# Fitting a minibinder to 6-carboxytetrahydropterin synthase

The surface covered by this binder lies mostly on the C-terminal strands and nearby loops of a 6-carboxytetrahydropterin synthase from Caudoviricetes. It mixes aromatic and aliphatic side chains with acidic ones, and the 94-residue minibinder lays two helices across it. All structures and binding effects described here come from computation, not measurement.

Target sequence: MKKIWVTFRKAGFHRYPAAGTQGLEDVAYLAHPHRHLFHFKVAIEVFHDDREIEFHQFLNFLEAAVALNGLDYKSCEMIADDIAKIVAEKYPALYRTLEVEVSEDGECGVHAIYGISNGEVFG

Starting binder sequence: GILTIDITVRVGKKGAEKVERLLKAIRKAVEREGFKAVLFDLNKRDYIARVRFEAPPRVSKEKAEDIAHFIRKAINFLRNKYPDIEADIEVKPN

Modelled complex:
Amino acid sequence: MKKIWVTFRKAGFHRYPAAGTQGLEDVAYLAHPHRHLFHFKVAIEVFHDDREIEFHQFLNFLEAAVALNGLDYKSCEMIADDIAKIVAEKYPALYRTLEVEVSEDGECGVHAIYGISNGEVFG
Amino acid sequence: GILTIDITVRVGKKGAEKVERLLKAIRKAVEREGFKAVLFDLNKRDYIARVRFEAPPRVSKEKAEDIAHFIRKAINFLRNKYPDIEADIEVKPN
């Protein structure tokens, strides 16, 4: 199995509404809007040489799609799901594996693995 | 004869909706390749799906086997969460 991958970054706003409740008092400041530089890594399975999906085109598509979709007040998990839906719609192959990593400031985040088939996301 | 891709999937109640969604997505994809769904029986009572796709004349056995391989990969992805899935995928000359 071969995957191409791209990385990019985008600023967004986040908050964690449960912060400051019992067991979370030491992160109460997260309950208010705060800015992150989100880091993205997106890897998609390819079946041919680099002509099938060109990775500069893939990067440009993803940056534009994420800018239109928005990041504000979404968890890293929600952002990953949004990206998977966007990618599944763009690449309606019979089946591809897709991996999405969404990080707050490169320090923490989510790594999600999806199956995509003809516009549908599984995972 | 005409090549077919024959699929039988058994699944428990929890995975049945996901298998149905996957098989419908697969059907749309293979129909774009010119296949015809001559059987598409999603039996919700017994949680068994029986599907048969007929290949168009220009599709080689190698191409049909590649498609069957991808169908197996897709179903195996669901087996990670629904390990009771049992699937048979076979390319047949008819």

The binder's first helix runs past target Pro92, Leu94 and the stretch from Ser117 to Phe122. Its second helix shares Leu94 and Phe122 and also reaches target Glu45, Phe47, Tyr95 and the strand around Tyr114. Each round makes substitutions in the parent, the best design so far, and is judged against it.

## The second helix

Problem: In round 1, binder Phe77 lies against target Tyr95, Ile113, Tyr114, Gly115, Phe122 and Gly123. What does Phe77 to Leu do?

Solution: Predicted binding is reduced, and the parent stays. The variant cannot be placed reliably on the target. Leucine is hydrophobic too, but it probably cannot cover this broad patch as a flat ring does.

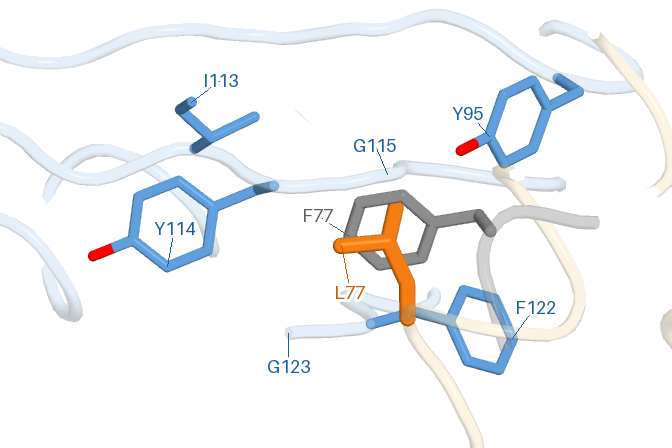
Phe77 to Leu near target Tyr95, Tyr114 and Phe122, with the old side chain in gray, the new one in orange and target residues in blue. Each close-up shows one of several predicted models, with close polar atoms joined by dashes; only those that persist from model to model count as bonds in the text.

Problem: Binder Asp66 has no consistent contact with the target. How does Asp66 to Glu fare in round 2?

Solution: Predicted affinity is essentially unchanged, and the substitution is not kept. Glutamate carries the same charge a little farther out and still finds no steady partner.

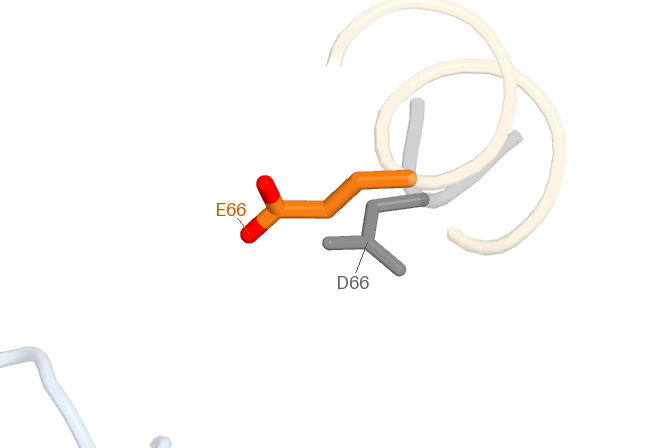
Asp66 to Glu, with no target residue close enough to draw.

## Around target Leu94 and Tyr95

Problem: Round 3 combines Ile26 to Arg in the first helix with Ile71 to Leu in the second. Binder Ile26 rests on target Leu94, which Ile71 only grazes. What follows?

Solution: The pair underperforms in silico and is dropped. No dependable binding arrangement emerges. A charged arginine beside a hydrophobic leucine is a plausible cause, although the effects of the two substitutions cannot be separated.

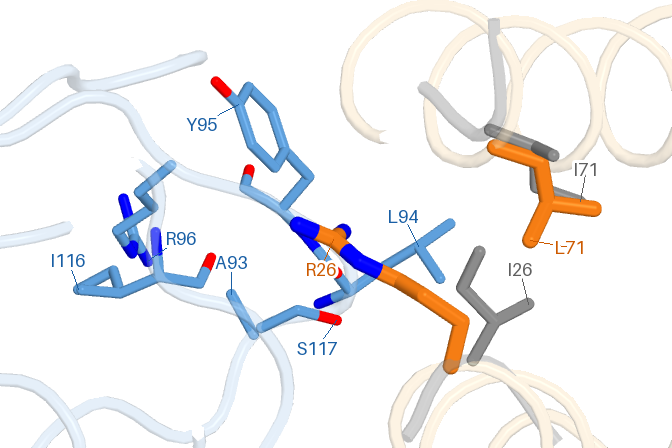
Ile26 to Arg and Ile71 to Leu, laid onto the earlier design's pose, near target Leu94, Tyr95 and Ser117.

Problem: What about Ile26 to Leu alone in round 4, at the same binder position against target Leu94?

Solution: Predicted binding holds about level, so Ile26 stays. Leucine keeps the contact with Leu94, suggesting that either branching pattern serves in a hydrophobic side chain of this size.

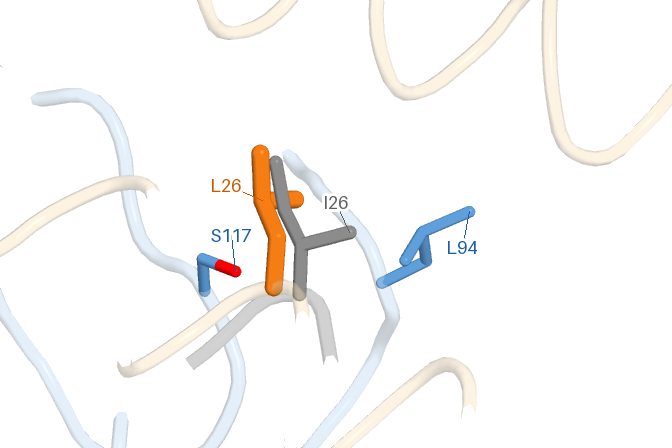
Ile26 to Leu beside target Leu94 and Ser117.

Problem: Round 5 pairs Lys18 to Ala with Ala74 to Gly. Binder Lys18 brushes target Phe122, while Ala74, in the second helix, sits against target Tyr95. How does the pair compare?

Solution: It outperforms the parent in silico, and both substitutions are carried forward. Ala18 still only brushes Phe122, and Gly74 has just a faint contact with Tyr95, so the contacts do not explain the gain. Smaller side chains may let the helices settle more comfortably, but neither substitution can be credited alone.

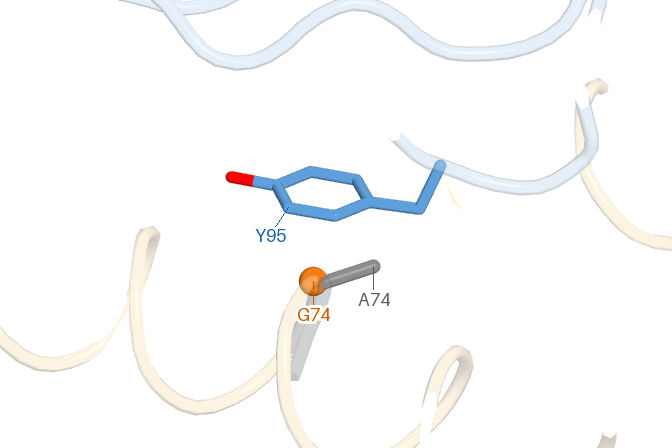
Ala74 to Gly beside target Tyr95.

## The target's acidic side chains

Problem: Binder Arg21, in the first helix, forms a salt bridge with target Glu120, hydrogen bonds to the Val121 backbone and leans on Phe122. What comes of Arg21 to Trp in round 6?

Solution: Predicted affinity decreases sharply, and Arg21 is retained. The model finds no convincing way to seat the variant. Tryptophan could in principle lie against Phe122, but it has no charge to offer Glu120 and is probably too rigid to reproduce arginine's backbone hydrogen bond.

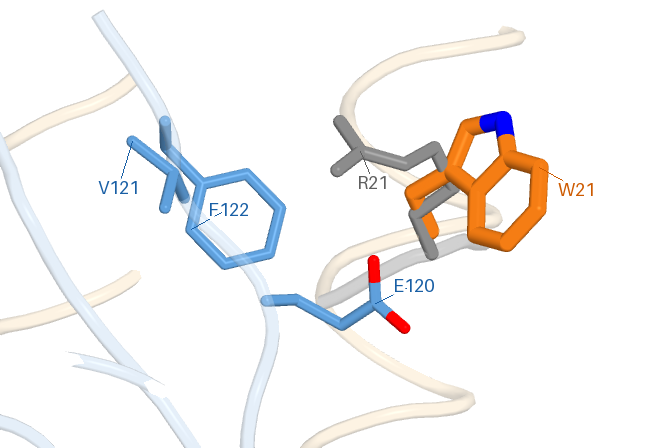
Arg21 to Trp near target Glu120, Val121 and Phe122.

Problem: On the second helix, binder Lys73 makes a salt bridge with target Glu45 and lies along Tyr95. How does round 7's Lys73 to Ile turn out?

Solution: The result is a large predicted loss, and the parent stands. The variant's position on the target is uncertain. Isoleucine is short and uncharged, so it likely leaves Glu45 without a partner.

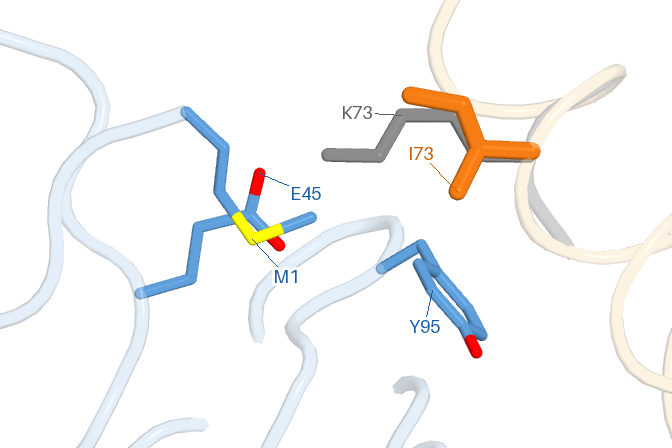
Lys73 to Ile near target Met1, Glu45 and Tyr95.

Problem: Round 8 makes Arg21 to Phe and Lys28 to Ser, both in the first helix. Binder Arg21 engages target Glu120, Val121 and Phe122, whereas Lys28 just skims target Asn118. What is the effect?

Solution: This variant is expected to be a much weaker binder and is set aside. It has no trustworthy modelled pose. As in round 6, an aromatic ring replaces the charge that pairs with Glu120. That is the likelier cause, though Ser28 may contribute.

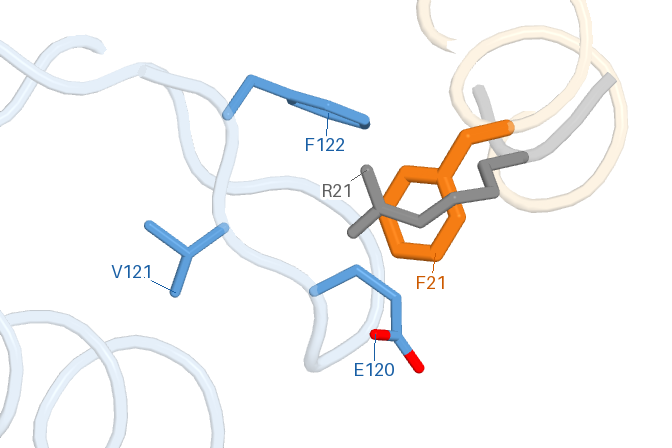
Arg21 to Phe near target Glu120, Val121 and Phe122.

Problem: Round 9 returns to binder Lys73, which bridges to target Glu45 and touches Tyr95. What does Lys73 to Arg bring?

Solution: Predicted binding is improved, and Arg73 joins the parent. It keeps both the salt bridge and the Tyr95 contact, so the gain does not come from an evident new partner. Arginine's flat guanidinium group may meet the carboxylate with better geometry and lie more snugly by the ring.

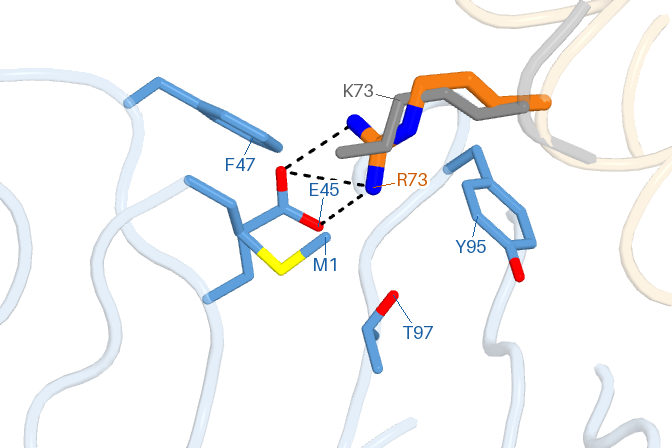
Lys73 to Arg among target Glu45, Phe47, Tyr95 and Thr97.

## The target's aromatic rings

Problem: Binder Leu22, in the first helix, nestles against target Phe122. How does Leu22 to Trp perform in round 10?

Solution: It underperforms badly in silico, so Leu22 remains. Tryptophan keeps Phe122 and also reaches target Tyr95 and Ser117, yet the wider contact does not help. The bulky ring may crowd a space that leucine already fills.

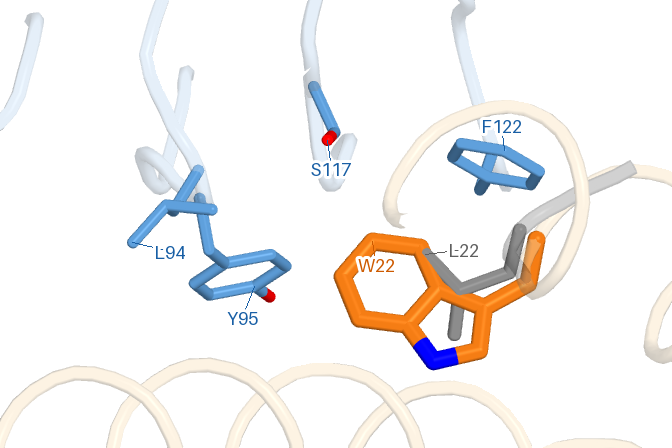
Leu22 to Trp among target Leu94, Tyr95, Ser117 and Phe122.

Problem: Round 11 applies Phe77 to Leu to the current parent, where the binder's ring still spans target Tyr95, Ile113 to Gly115, Phe122 and Gly123. What happens in this setting?

Solution: Predicted affinity decreases steeply, and Phe77 is kept. Once more the complex cannot be modelled with confidence. The substitutions adopted since round 1 apparently do not make up for the ring's broad coverage.

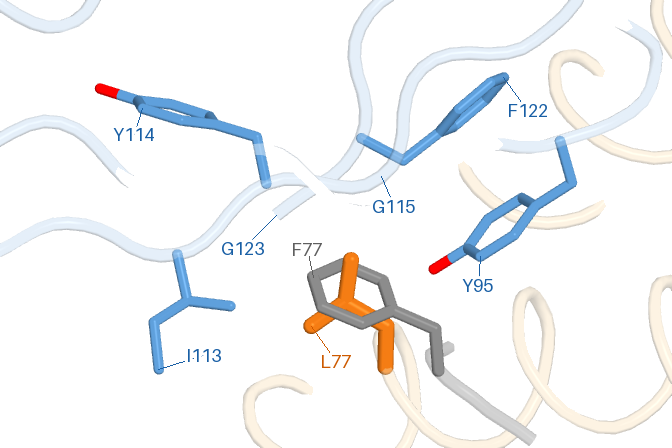
Phe77 to Leu near target Tyr95, Ile113, Tyr114 and Phe122.

Problem: Farther back along the second helix, binder Phe70 contacts target Phe47 and Leu94. What does Phe70 to Leu do in round 12?

Solution: It gives a predicted gain and becomes part of the parent. Leu70 touches the same target residues, so the contacts alone do not account for the difference. A smaller, more flexible side chain may fit better between them. The same substitution can evidently suit one site and not another.

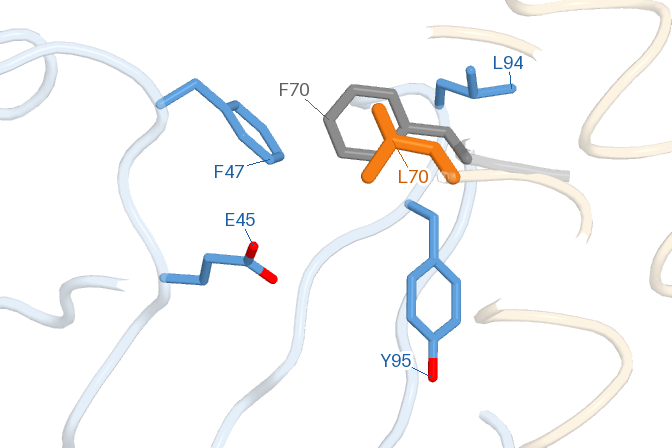
Phe70 to Leu near target Glu45, Phe47, Leu94 and Tyr95.

## The binder's sheet and second helix

Problem: Binder Glu86 sits in the fourth strand and has no lasting contact with the target. How does Glu86 to Leu compare in round 13?

Solution: There is no appreciable change in predicted binding, and the parent is left as it is. Leucine also stays clear of the target, which probably explains why losing the charge matters so little.

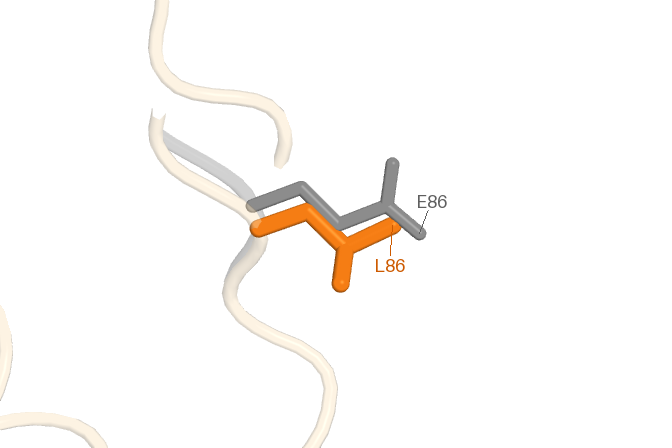
Glu86 to Leu, with no target residue near enough to show.

Problem: Round 14 combines Arg73 to Lys with Phe77 to Leu. In the present parent, binder Arg73 pairs with target Glu45, touches Tyr95 and also hydrogen bonds to Thr97. Phe77 covers target Ile113 to Gly115, Phe122 and Gly123. What results?

Solution: Predicted binding is greatly reduced, and neither substitution is kept. Lys73 holds Glu45 and Tyr95 but loses Thr97. Leu77 retains Tyr114, Phe122 and Gly123 but lets go of Ile113 and Gly115. The first helix's contacts shift too, as binder Ala25 gains target Phe122 and binder Ala29 loses target Asn118. Earlier rounds suggest that both substitutions cost something, though their shares here are unknown.

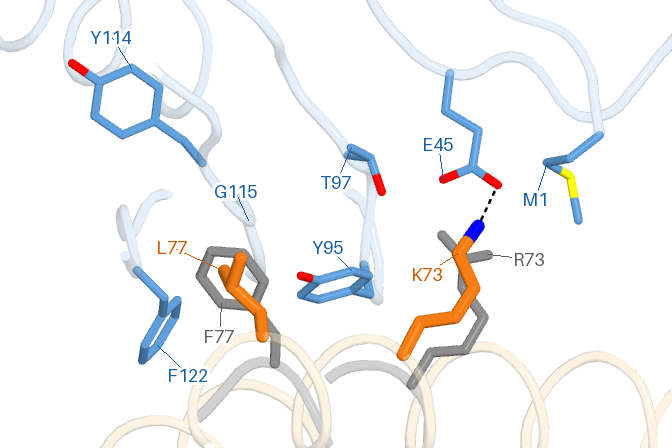
Phe77 to Leu and Arg73 to Lys near target Glu45, Tyr95, Thr97, Tyr114 and Phe122.

Problem: What does round 15's Arg73 to Trp do to the binder position that engages target Glu45, Tyr95 and Thr97?

Solution: The variant is expected to be a far weaker binder, so Arg73 stays. Tryptophan touches target Tyr95 and Met1, but the salt bridge and the Thr97 hydrogen bond are gone. Together with the isoleucine, lysine and arginine results, this suggests that hydrophobic contact cannot replace a positive charge here.

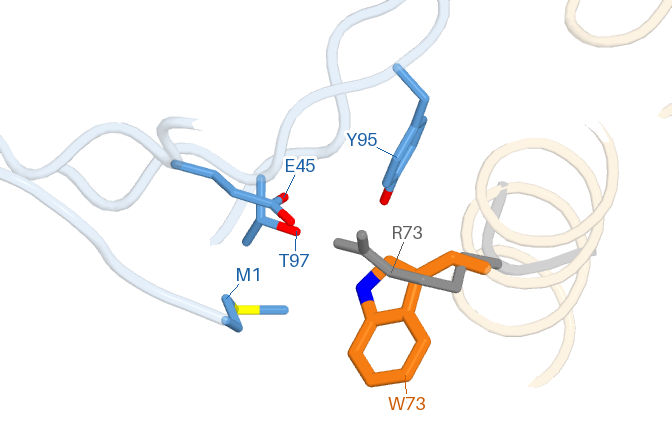
Arg73 to Trp near target Met1, Glu45, Tyr95 and Thr97.

Problem: Binder Asn76, in the second helix, makes no regular contact with the target. What does Asn76 to Asp change in round 16?

Solution: The variant and the parent are about even in silico, and Asn76 is retained. Aspartate likewise has no steady contact, so its negative charge probably lies too far from the target to matter.

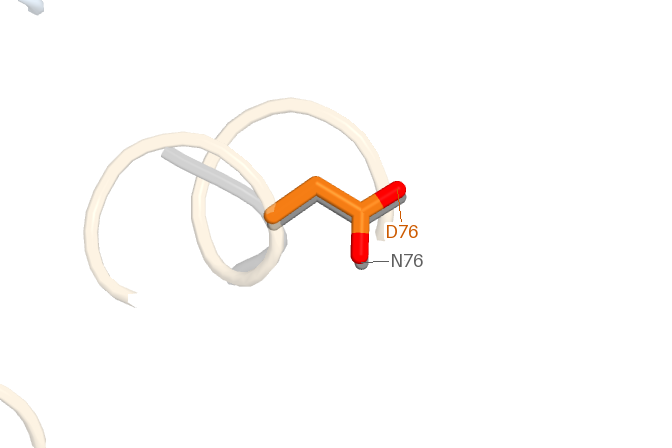
Asn76 to Asp, with no target residue within drawing range.

## The target loop from Pro92 to Tyr95

Problem: Round 17 joins Arg32 to Tyr with Gly74 to Trp. Binder Arg32, in the first helix, hydrogen bonds to the backbone of target Pro92 and to Asn118, while Gly74 lightly touches target Tyr95. How does the combination fare?

Solution: A large predicted loss follows, and the parent is kept. No credible pose is found. Tyrosine may fail to reproduce arginine's hydrogen bonds, and tryptophan may collide with the loop around Tyr95. Either or both could be responsible.

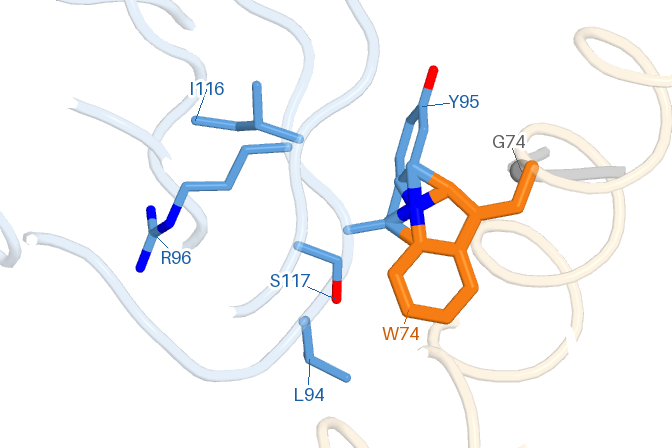
Gly74 to Trp near target Leu94, Tyr95, Arg96 and Ser117.

## What this surface asks of a binder

The best design overall comes from round 12 and carries Lys18 to Ala, Phe70 to Leu, Lys73 to Arg and Ala74 to Gly. It is expected to be a much stronger binder than the starting design, and its interface is modelled with confidence.

Final binder sequence: GILTIDITVRVGKKGAEAVERLLKAIRKAVEREGFKAVLFDLNKRDYIARVRFEAPPRVSKEKAEDIAHLIRRGINFLRNKYPDIEADIEVKPN

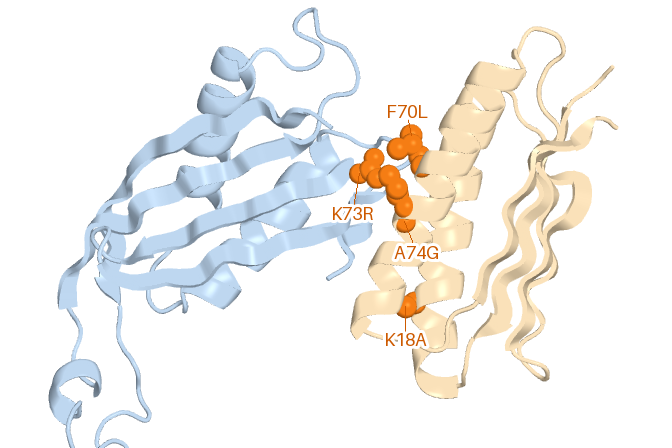
The whole final complex, with the target in pale blue, the binder in pale orange and the side chains that differ from the start as orange spheres.

The predictions favor a fitted hydrophobic center. Binder Phe77 supplies a flat ring across target Ile113 to Gly115, Phe122 and Gly123, with binder Leu22 and Leu78 also against Phe122. Target Leu94 is surrounded by the binder's aliphatic Ile26, Ala29, Ile67, Leu70 and Ile71. Leucine is preferred to phenylalanine at position 70 and serves about as well as isoleucine at 26. Small residues at binder positions 18 and 74 are favored as a pair.

Around that center, the predictions favor positive charges facing the target's glutamates: binder Arg21 for Glu120 and the Val121 backbone, and binder Arg73, in preference to lysine, for Glu45, Tyr95 and Thr97. Binder Arg32 adds hydrogen bonds to target Pro92 and Asn118, although its value is not tested alone. The substitutions tried at binder positions 66, 76 and 86, which lack steady target contacts, make little predicted difference.

The predictions argue against trading the salt bridges at 21 and 73 for hydrophobic side chains, shrinking Phe77 to leucine, or enlarging Leu22 to tryptophan. With less certainty, since each comes with a second substitution, they also discourage arginine at 26, tyrosine at 32 and tryptophan at 74.